Designing a minibinder against the GTPase RsgA

One aspartate on RsgA, a gammaproteobacterial GTPase that helps assemble the small ribosomal subunit, draws a crowd. In the starting model of a 68-residue minibinder, arginines from separate binder helices converge on it while hydrophobic side chains settle alongside. The structures here are predictions, and every verdict on binding is computed from their interfaces rather than measured.

Target sequence: MKTNKRAQHTKKEQQKLLKGRIIAHLGKALIVEDEQGRTARCKKRTQLQQPAVGDYVEWIKTEDDAGRVENVLERRSLLSRPAKNGQTRPVAANLDQIVIIIAVKPTIDPLLLDQYLIVCEFQEIKPLIVLNKVDLLDEGSRKSTDELILLYRNLSYEVIEVSAVEKSGLDKLRKRLKNETSILVGQSGVGKSTITNSLLPDLDLQTKALSTASGLGKHTTTSSTLYKLPEGGDIIDSPGVNIFGLAHITEQNLAYGYREIKHLAEHCKYSNCLHLKEPKCAVKDAVETGDVSKKRYLRYLKLRDKLAY

Starting binder: MDRRELLREFLREFRGYEFDEDQEDFVPIIRLLFFYDLQRFRREGNLGGFEEYFRRELRRFIRRYARR

The predicted pose of the binder on its target:
Amino acid sequence: MKTNKRAQHTKKEQQKLLKGRIIAHLGKALIVEDEQGRTARCKKRTQLQQPAVGDYVEWIKTEDDAGRVENVLERRSLLSRPAKNGQTRPVAANLDQIVIIIAVKPTIDPLLLDQYLIVCEFQEIKPLIVLNKVDLLDEGSRKSTDELILLYRNLSYEVIEVSAVEKSGLDKLRKRLKNETSILVGQSGVGKSTITNSLLPDLDLQTKALSTASGLGKHTTTSSTLYKLPEGGDIIDSPGVNIFGLAHITEQNLAYGYREIKHLAEHCKYSNCLHLKEPKCAVKDAVETGDVSKKRYLRYLKLRDKLAY
Amino acid sequence: MDRRELLREFLREFRGYEFDEDQEDFVPIIRLLFFYDLQRFRREGNLGGFEEYFRRELRRFIRRYARR
């Protein structure tokens, strides 16, 4: 008499926990990659900690390409975003760096760049700034762009200049992505998808609806997807919502997101100094001496005003 | 092989079956697995074997989940 294959497989798999990594959360399924690069469609255990793309997990194989995630292993980092009602939602786990893409066009928004960098400082995830479309620099824009980039380099932020269209600088970017798990972020129009497509051949097969022949290619809500780079490293792609808000960043703690301000803030007369009108403010003194860029300080004030709301 | 047409062919074959679960929950998974296995075969220098491999995997997937 033939035994029930599911009963037999369940018995064997309860004896063996496998290790893997979550590479996607698609609908109700978790896609787990094993140590050989094979994938399995997994369900999660009911009481499981909220899993994220990039999590290392222990899982049980139930079929050749199916399983159940049992445990989420300890994370070295977690990137979260604000959600409704003050909750946070995981975006990605075990990131080594956040790649912030800016471009010559649209014109660089230094306030937005500061916001990305502030989140990196609070999350303790290494930022990498990528300036795309450098083929579009002309004499009128080069000086102001170079001055802006120098400001950030003087704060020990790494900046890589590329043109995804002309394929310049991409080898340096690939080197910085090798052996790292990175997430790429940037506003619309900076060429994030062009860079990503240059890094990942045939990516459009996954990210576009291939039901152009009148099929229904509708997706349920998806989170991030992790892709392995051919030359090494991983990138996590998150669909085009504002991943970073200043949620959990307050008027009182904003200064800790500024490398050049946070250490000076310890020397202000008042421990709750907001570096605005307070007397004996070490931050304002440093702006007067030029030890803190006036332009960076003015952006701090602008963001502080938005948060005081 | 034309990878776009191959994926379209696989999705057409898949869509010819009936499933207990919502068919649209599987399409993104199939698309992702196609891309992921394609990249693995590319890294291993074995692209010539990809079509036969994925066809076999897709048919196993269909047999497991389809009601027919």

That aspartate is the target's Asp202, salt-bridged to the binder's Arg3 and Arg42. Nearby, binder Arg4 pairs with target Asp204. The binder's second helix fills the middle of the site, and its third reaches the target's acidic Glu63 and Asp65. All mutations are in the binder, and each variant is built on and compared with the running best, initially this design.

The first variant combines L7I and E21D, and the result is a large predicted loss. Binder Leu7, on the first helix, rests against target Leu205, while Glu21, in a loop, only grazes target Arg41. The mutant cannot be placed reliably on the target. Isoleucine branches nearer the backbone and may fit the helix poorly, but the pairing prevents blaming either mutation alone.

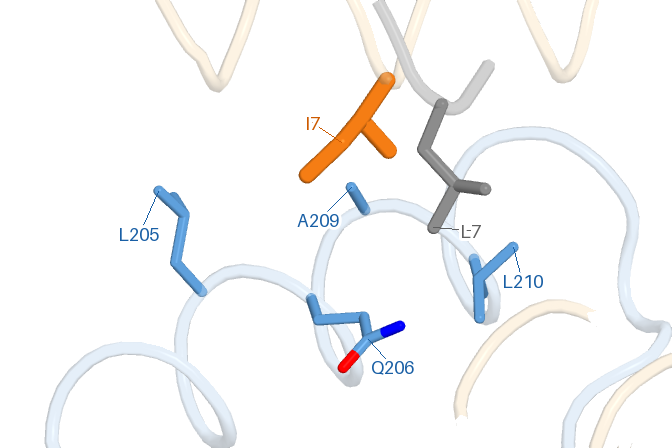
L7I near target Leu205 and Gln206, with the old side chain gray, the new one orange and target residues blue. Only one of the repeated predictions is pictured each time, with dashes for its possible hydrogen bonds; some don't hold up in repeat predictions, and the text doesn't count them.

R31T with Y36F is strongly disfavored by the calculation. Both sit on the second helix, where Arg31 leans on target Leu205, and Tyr36 touches target Ile23, Glu33 and Thr39 while hydrogen bonding to the backbone of Leu226. Phenylalanine lacks the hydroxyl for that bond, and threonine lacks arginine's reach. Either could explain why no convincing complex emerges.

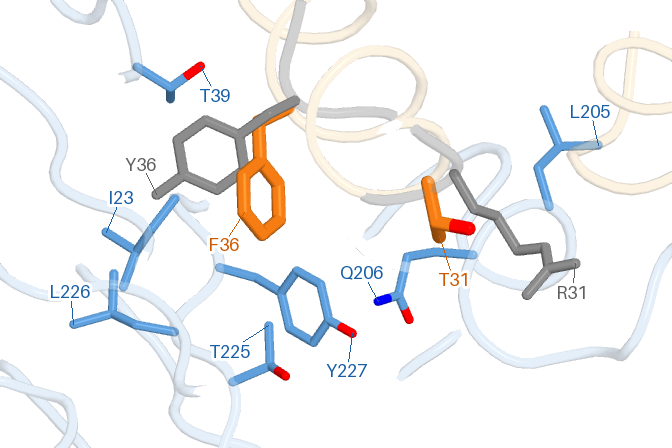
Y36F and R31T, overlaid on the earlier complex, with target Ile23, Thr39, Leu205 and Leu226.

Next come L32I and F35I, which are predicted to improve binding. On the second helix, position 32 keeps target Leu26 and trades Ile31 and Gln206 for Ala24. Position 35 keeps target Asp202, Gln206 and Tyr227, exchanging Leu200 and Leu203 for Leu205. Binder Arg31 also reaches target Leu210, though binder Leu7 leaves Leu205. Compact hydrophobic side chains may let the helix seat better. Both mutations enter the running best.

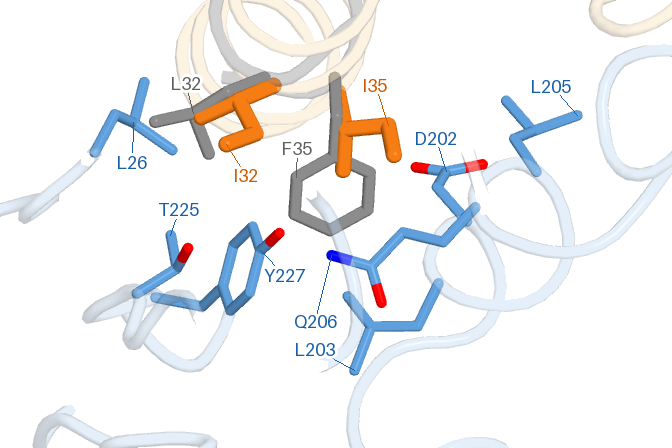
F35I and L32I among target Leu26, Asp202, Leu205, Gln206 and Tyr227.

Pairing F26Y with R42L brings a steep predicted loss. Binder Phe26 hardly meets target Arg41, but Arg42, further along the second helix, forms a salt bridge to target Asp202 that leucine cannot make. The missing charge is the likelier cause, although the variant has no trustworthy bound structure to check.

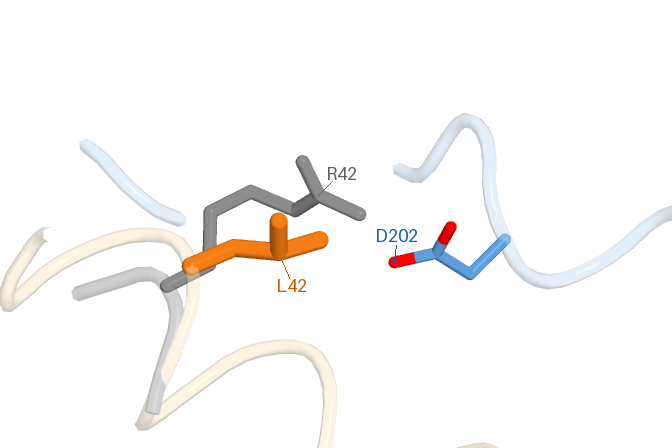
R42L beside target Asp202, superimposed on the earlier complex.

The calculation heavily disfavors R15Y with I29E. Binder Arg15 only brushes target Leu216, whereas Ile29, on the second helix, nestles against target Leu26, Ile31 and Arg41. The variant's placement is uncertain. Glutamate could in principle pair with that arginine, but burying a charge beside the hydrophobic residues probably costs more.

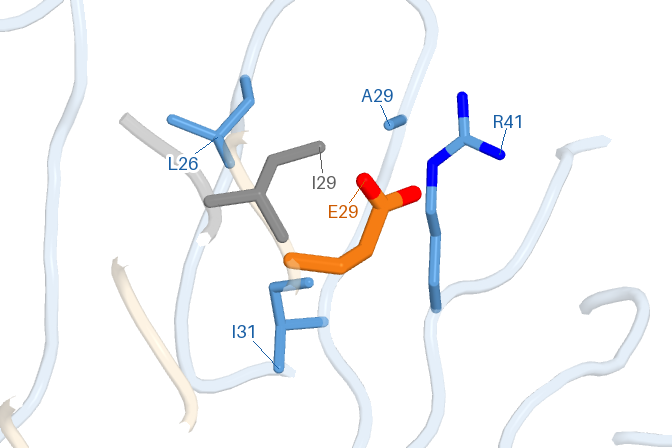
I29E, laid over the earlier complex, with target Leu26, Ile31 and Arg41.

R4P and R43W together are predicted to impair binding severely. Binder Arg4 bridges to target Asp204 and lies along Leu205 and Lys208. Proline removes that charge and may distort the first helix. Binder Arg43 sits by target Lys228 and Pro230, so tryptophan might ease repulsion from the lysine, yet the model finds no dependable way to dock this variant.

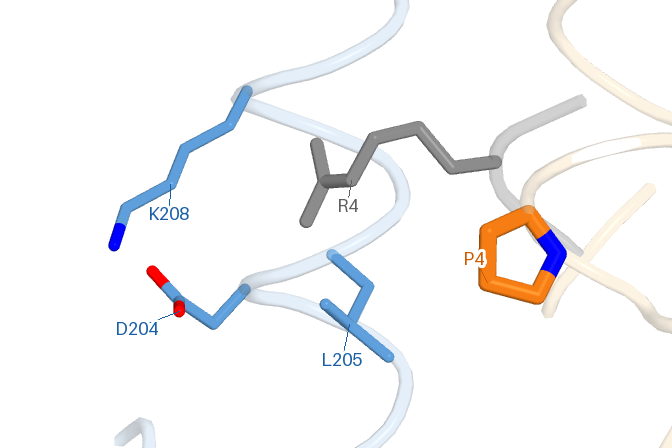
R4P next to target Asp204, Leu205 and Lys208.

Q39H alone leaves predicted binding about the same. On the second helix, glutamine's hydrogen bond to target Asp202 gives way to histidine resting on Lys228. Binder Tyr36 swaps a hydrogen bond to target Glu33 for one to the Leu226 backbone. These exchanges appear to cancel, and the running best keeps Gln39.

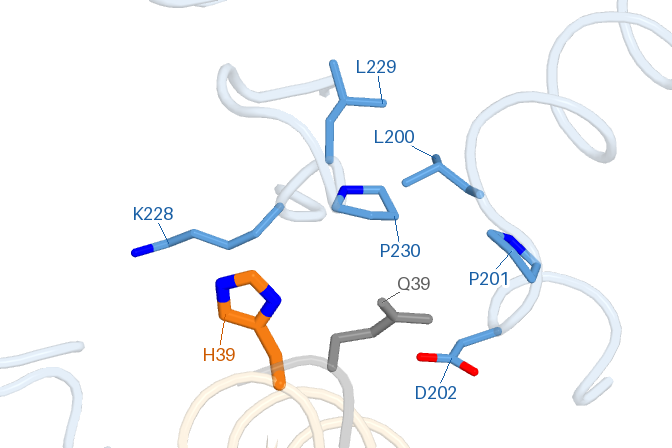
Q39H with target Asp202, Lys228 and their neighbors.

For R31Y with R64S, the predicted loss is large. In the running best, Arg31 hydrogen bonds to the backbone of target Leu205 and touches Gln206 and Leu210, while Arg64, on the third helix, meets target Glu63 and pairs with Asp65. Neither replacement offers a long, charged side chain, which may be why the binder has no clear placement.

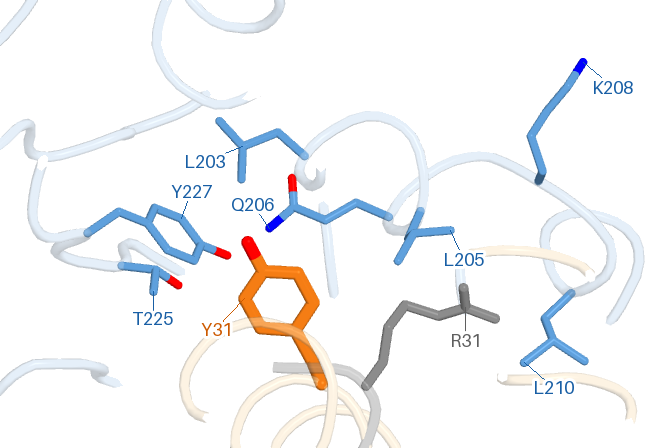
R31Y, overlaid on the earlier complex, near target Leu205, Gln206 and Leu210.

The single mutation R3L is disfavored by the calculation. Leucine gives up the salt bridge to target Asp202 and lies against Leu205 instead. The first helix picks up contacts with target Gln206, Ala209 and Thr212, but binder Arg4 loses its bridge to Asp204, and binder Arg31 its backbone hydrogen bond. Arg3 seems to help align the helix with the target's aspartates, and it stays.

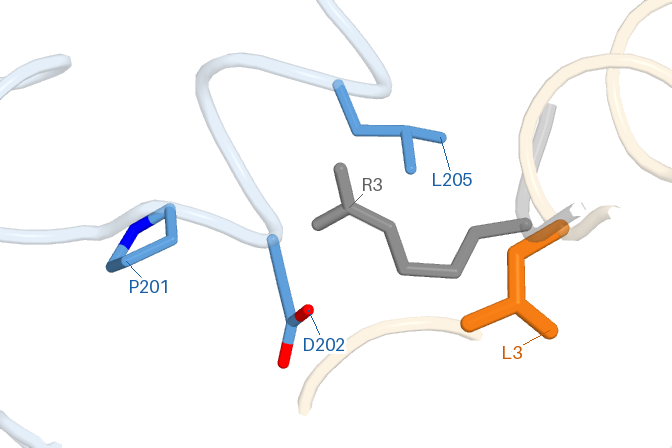
R3L beside target Pro201, Asp202 and Leu205.

R4Y plus F61L is predicted to impair binding sharply. Binder Phe61, on the third helix, only skims target Arg41 and Asp65, while tyrosine at position 4 cannot keep the salt bridge to target Asp204. As with proline, no reliable complex forms. The lost charge would explain both results, though neither variant isolates it.

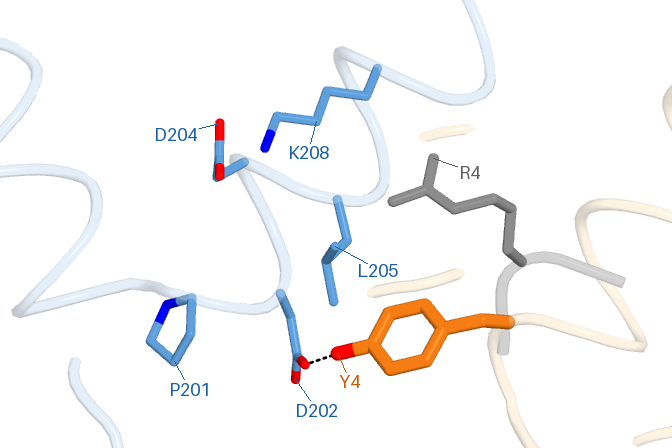
R4Y with target Asp202, Asp204, Leu205 and Lys208.

Combining R43K and Y65F produces a major predicted loss. Lysine, like arginine, puts a positive charge near target Lys228, and phenylalanine removes the hydroxyl with which binder Tyr65, on the third helix, presumably makes its hydrogen bond to target Arg41. That bond may matter, but the bound arrangement is unresolved, and position 43 has changed in a losing variant before.

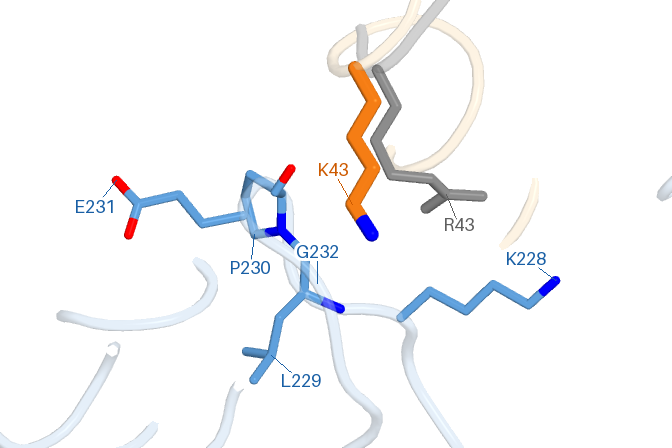
R43K, superimposed on the earlier complex, near target Lys228, Pro230 and Glu231.

With R8M and E57R, the predicted gain is large. Binder Arg8 has no stable partner, whereas methionine extends from the first helix to target Leu210, Ala213 and Ser214. On the third helix, Glu57 scarcely reaches target Arg38, but arginine hydrogen bonds to the side chain and backbone of target Thr39 and forms a salt bridge with Asp65. Reversing the charge plausibly suits this acidic edge, although the credit cannot be divided. Binder Ile35 loses some packing, but both mutations are carried forward.

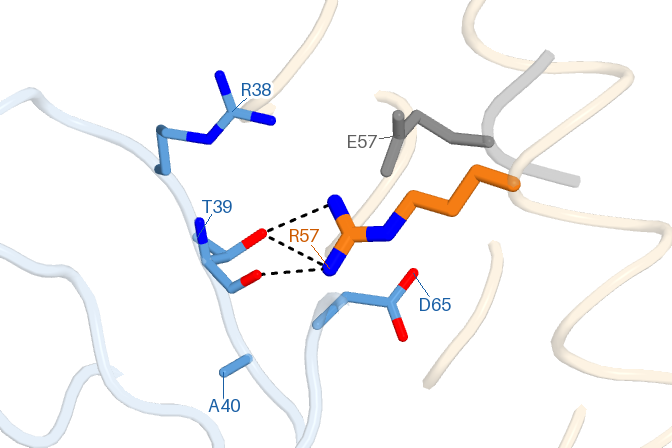
E57R with target Arg38, Thr39, Ala40 and Asp65.

P28R is favored by the calculation. Proline touches target Thr207, while arginine lies against Leu26. Elsewhere, binder Glu21 gains a salt bridge to target Arg41 and binder Ile35 regains Leu205, as the first helix sheds contacts around target Ala213 to Leu216. The new arginine makes no salt bridge, so the benefit may come from packing or from relieving the second helix of a proline. This becomes the running best.

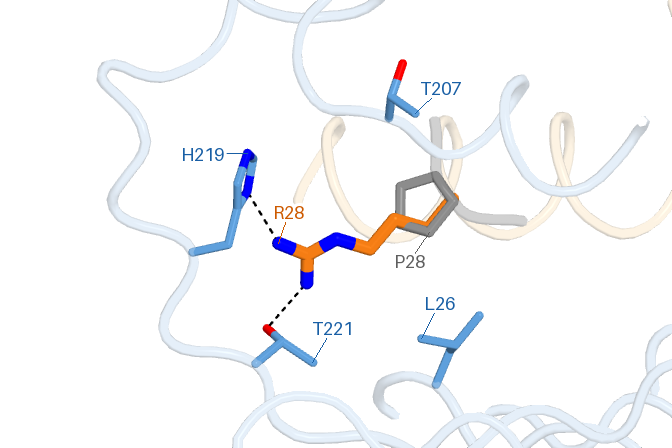
P28R among target Leu26, Thr207, His219 and Thr221.

On this updated background, Q39H makes essentially no predicted difference. Glutamine here hydrogen bonds to the backbone of target Lys228, and histidine rests against the same residue. Binder Arg64 gains target Ala66 while binder Tyr36 loses Tyr227. The trade again looks even, and Gln39 remains.

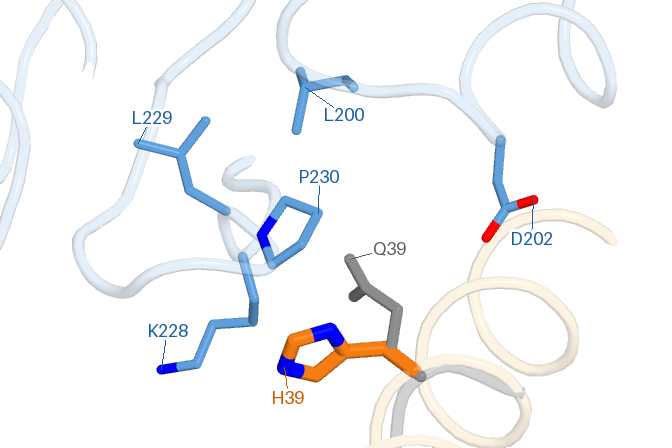
Q39H near target Leu200, Asp202, Lys228 and Pro230.

The best design overall carries R8M, P28R, L32I, F35I and E57R. It has a confidently modelled interface and represents a large predicted gain over the start.

Final binder: MDRRELLMEFLREFRGYEFDEDQEDFVRIIRILFIYDLQRFRREGNLGGFEEYFRRRLRRFIRRYARR

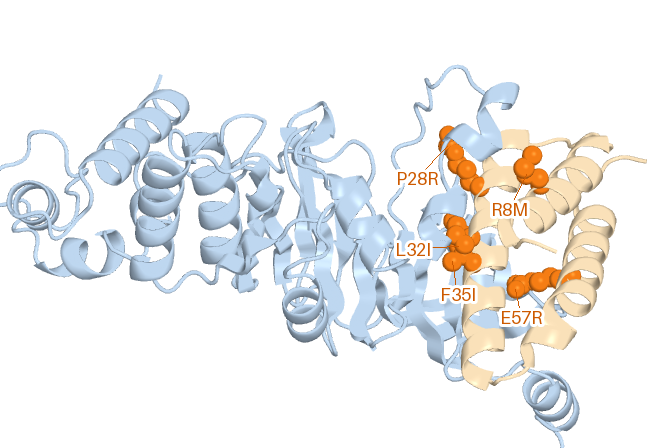
The whole final complex, with the target pale blue, the binder pale orange and the mutated side chains as orange spheres.

Against this target, the predictions favor a hydrophobic center flanked by arginines. In the center, binder isoleucines at 29, 32 and 35 cover target Leu26, Ile31, Thr225, Leu205 and Tyr227, helped by arginine in place of proline at 28. On one flank, binder Arg3, Arg4 and Arg42 meet target Asp202 and Asp204. On the other, binder Arg57, Arg60 and Arg64 meet target Glu63 and Asp65. Binder Arg31, Tyr36 and Tyr65 add hydrogen bonds, and position 39 accepts glutamine or histidine. Methionine at 8 arrives with a large predicted gain but is not among the final interface's main contacts.

The predictions argue against removing the arginines that face the target's acids, most directly Arg3. More tentatively, since the evidence comes from paired mutations, they discourage replacing Arg31, putting a charge at 29 or a proline at 4, and stripping the hydroxyl from Tyr36 or Tyr65.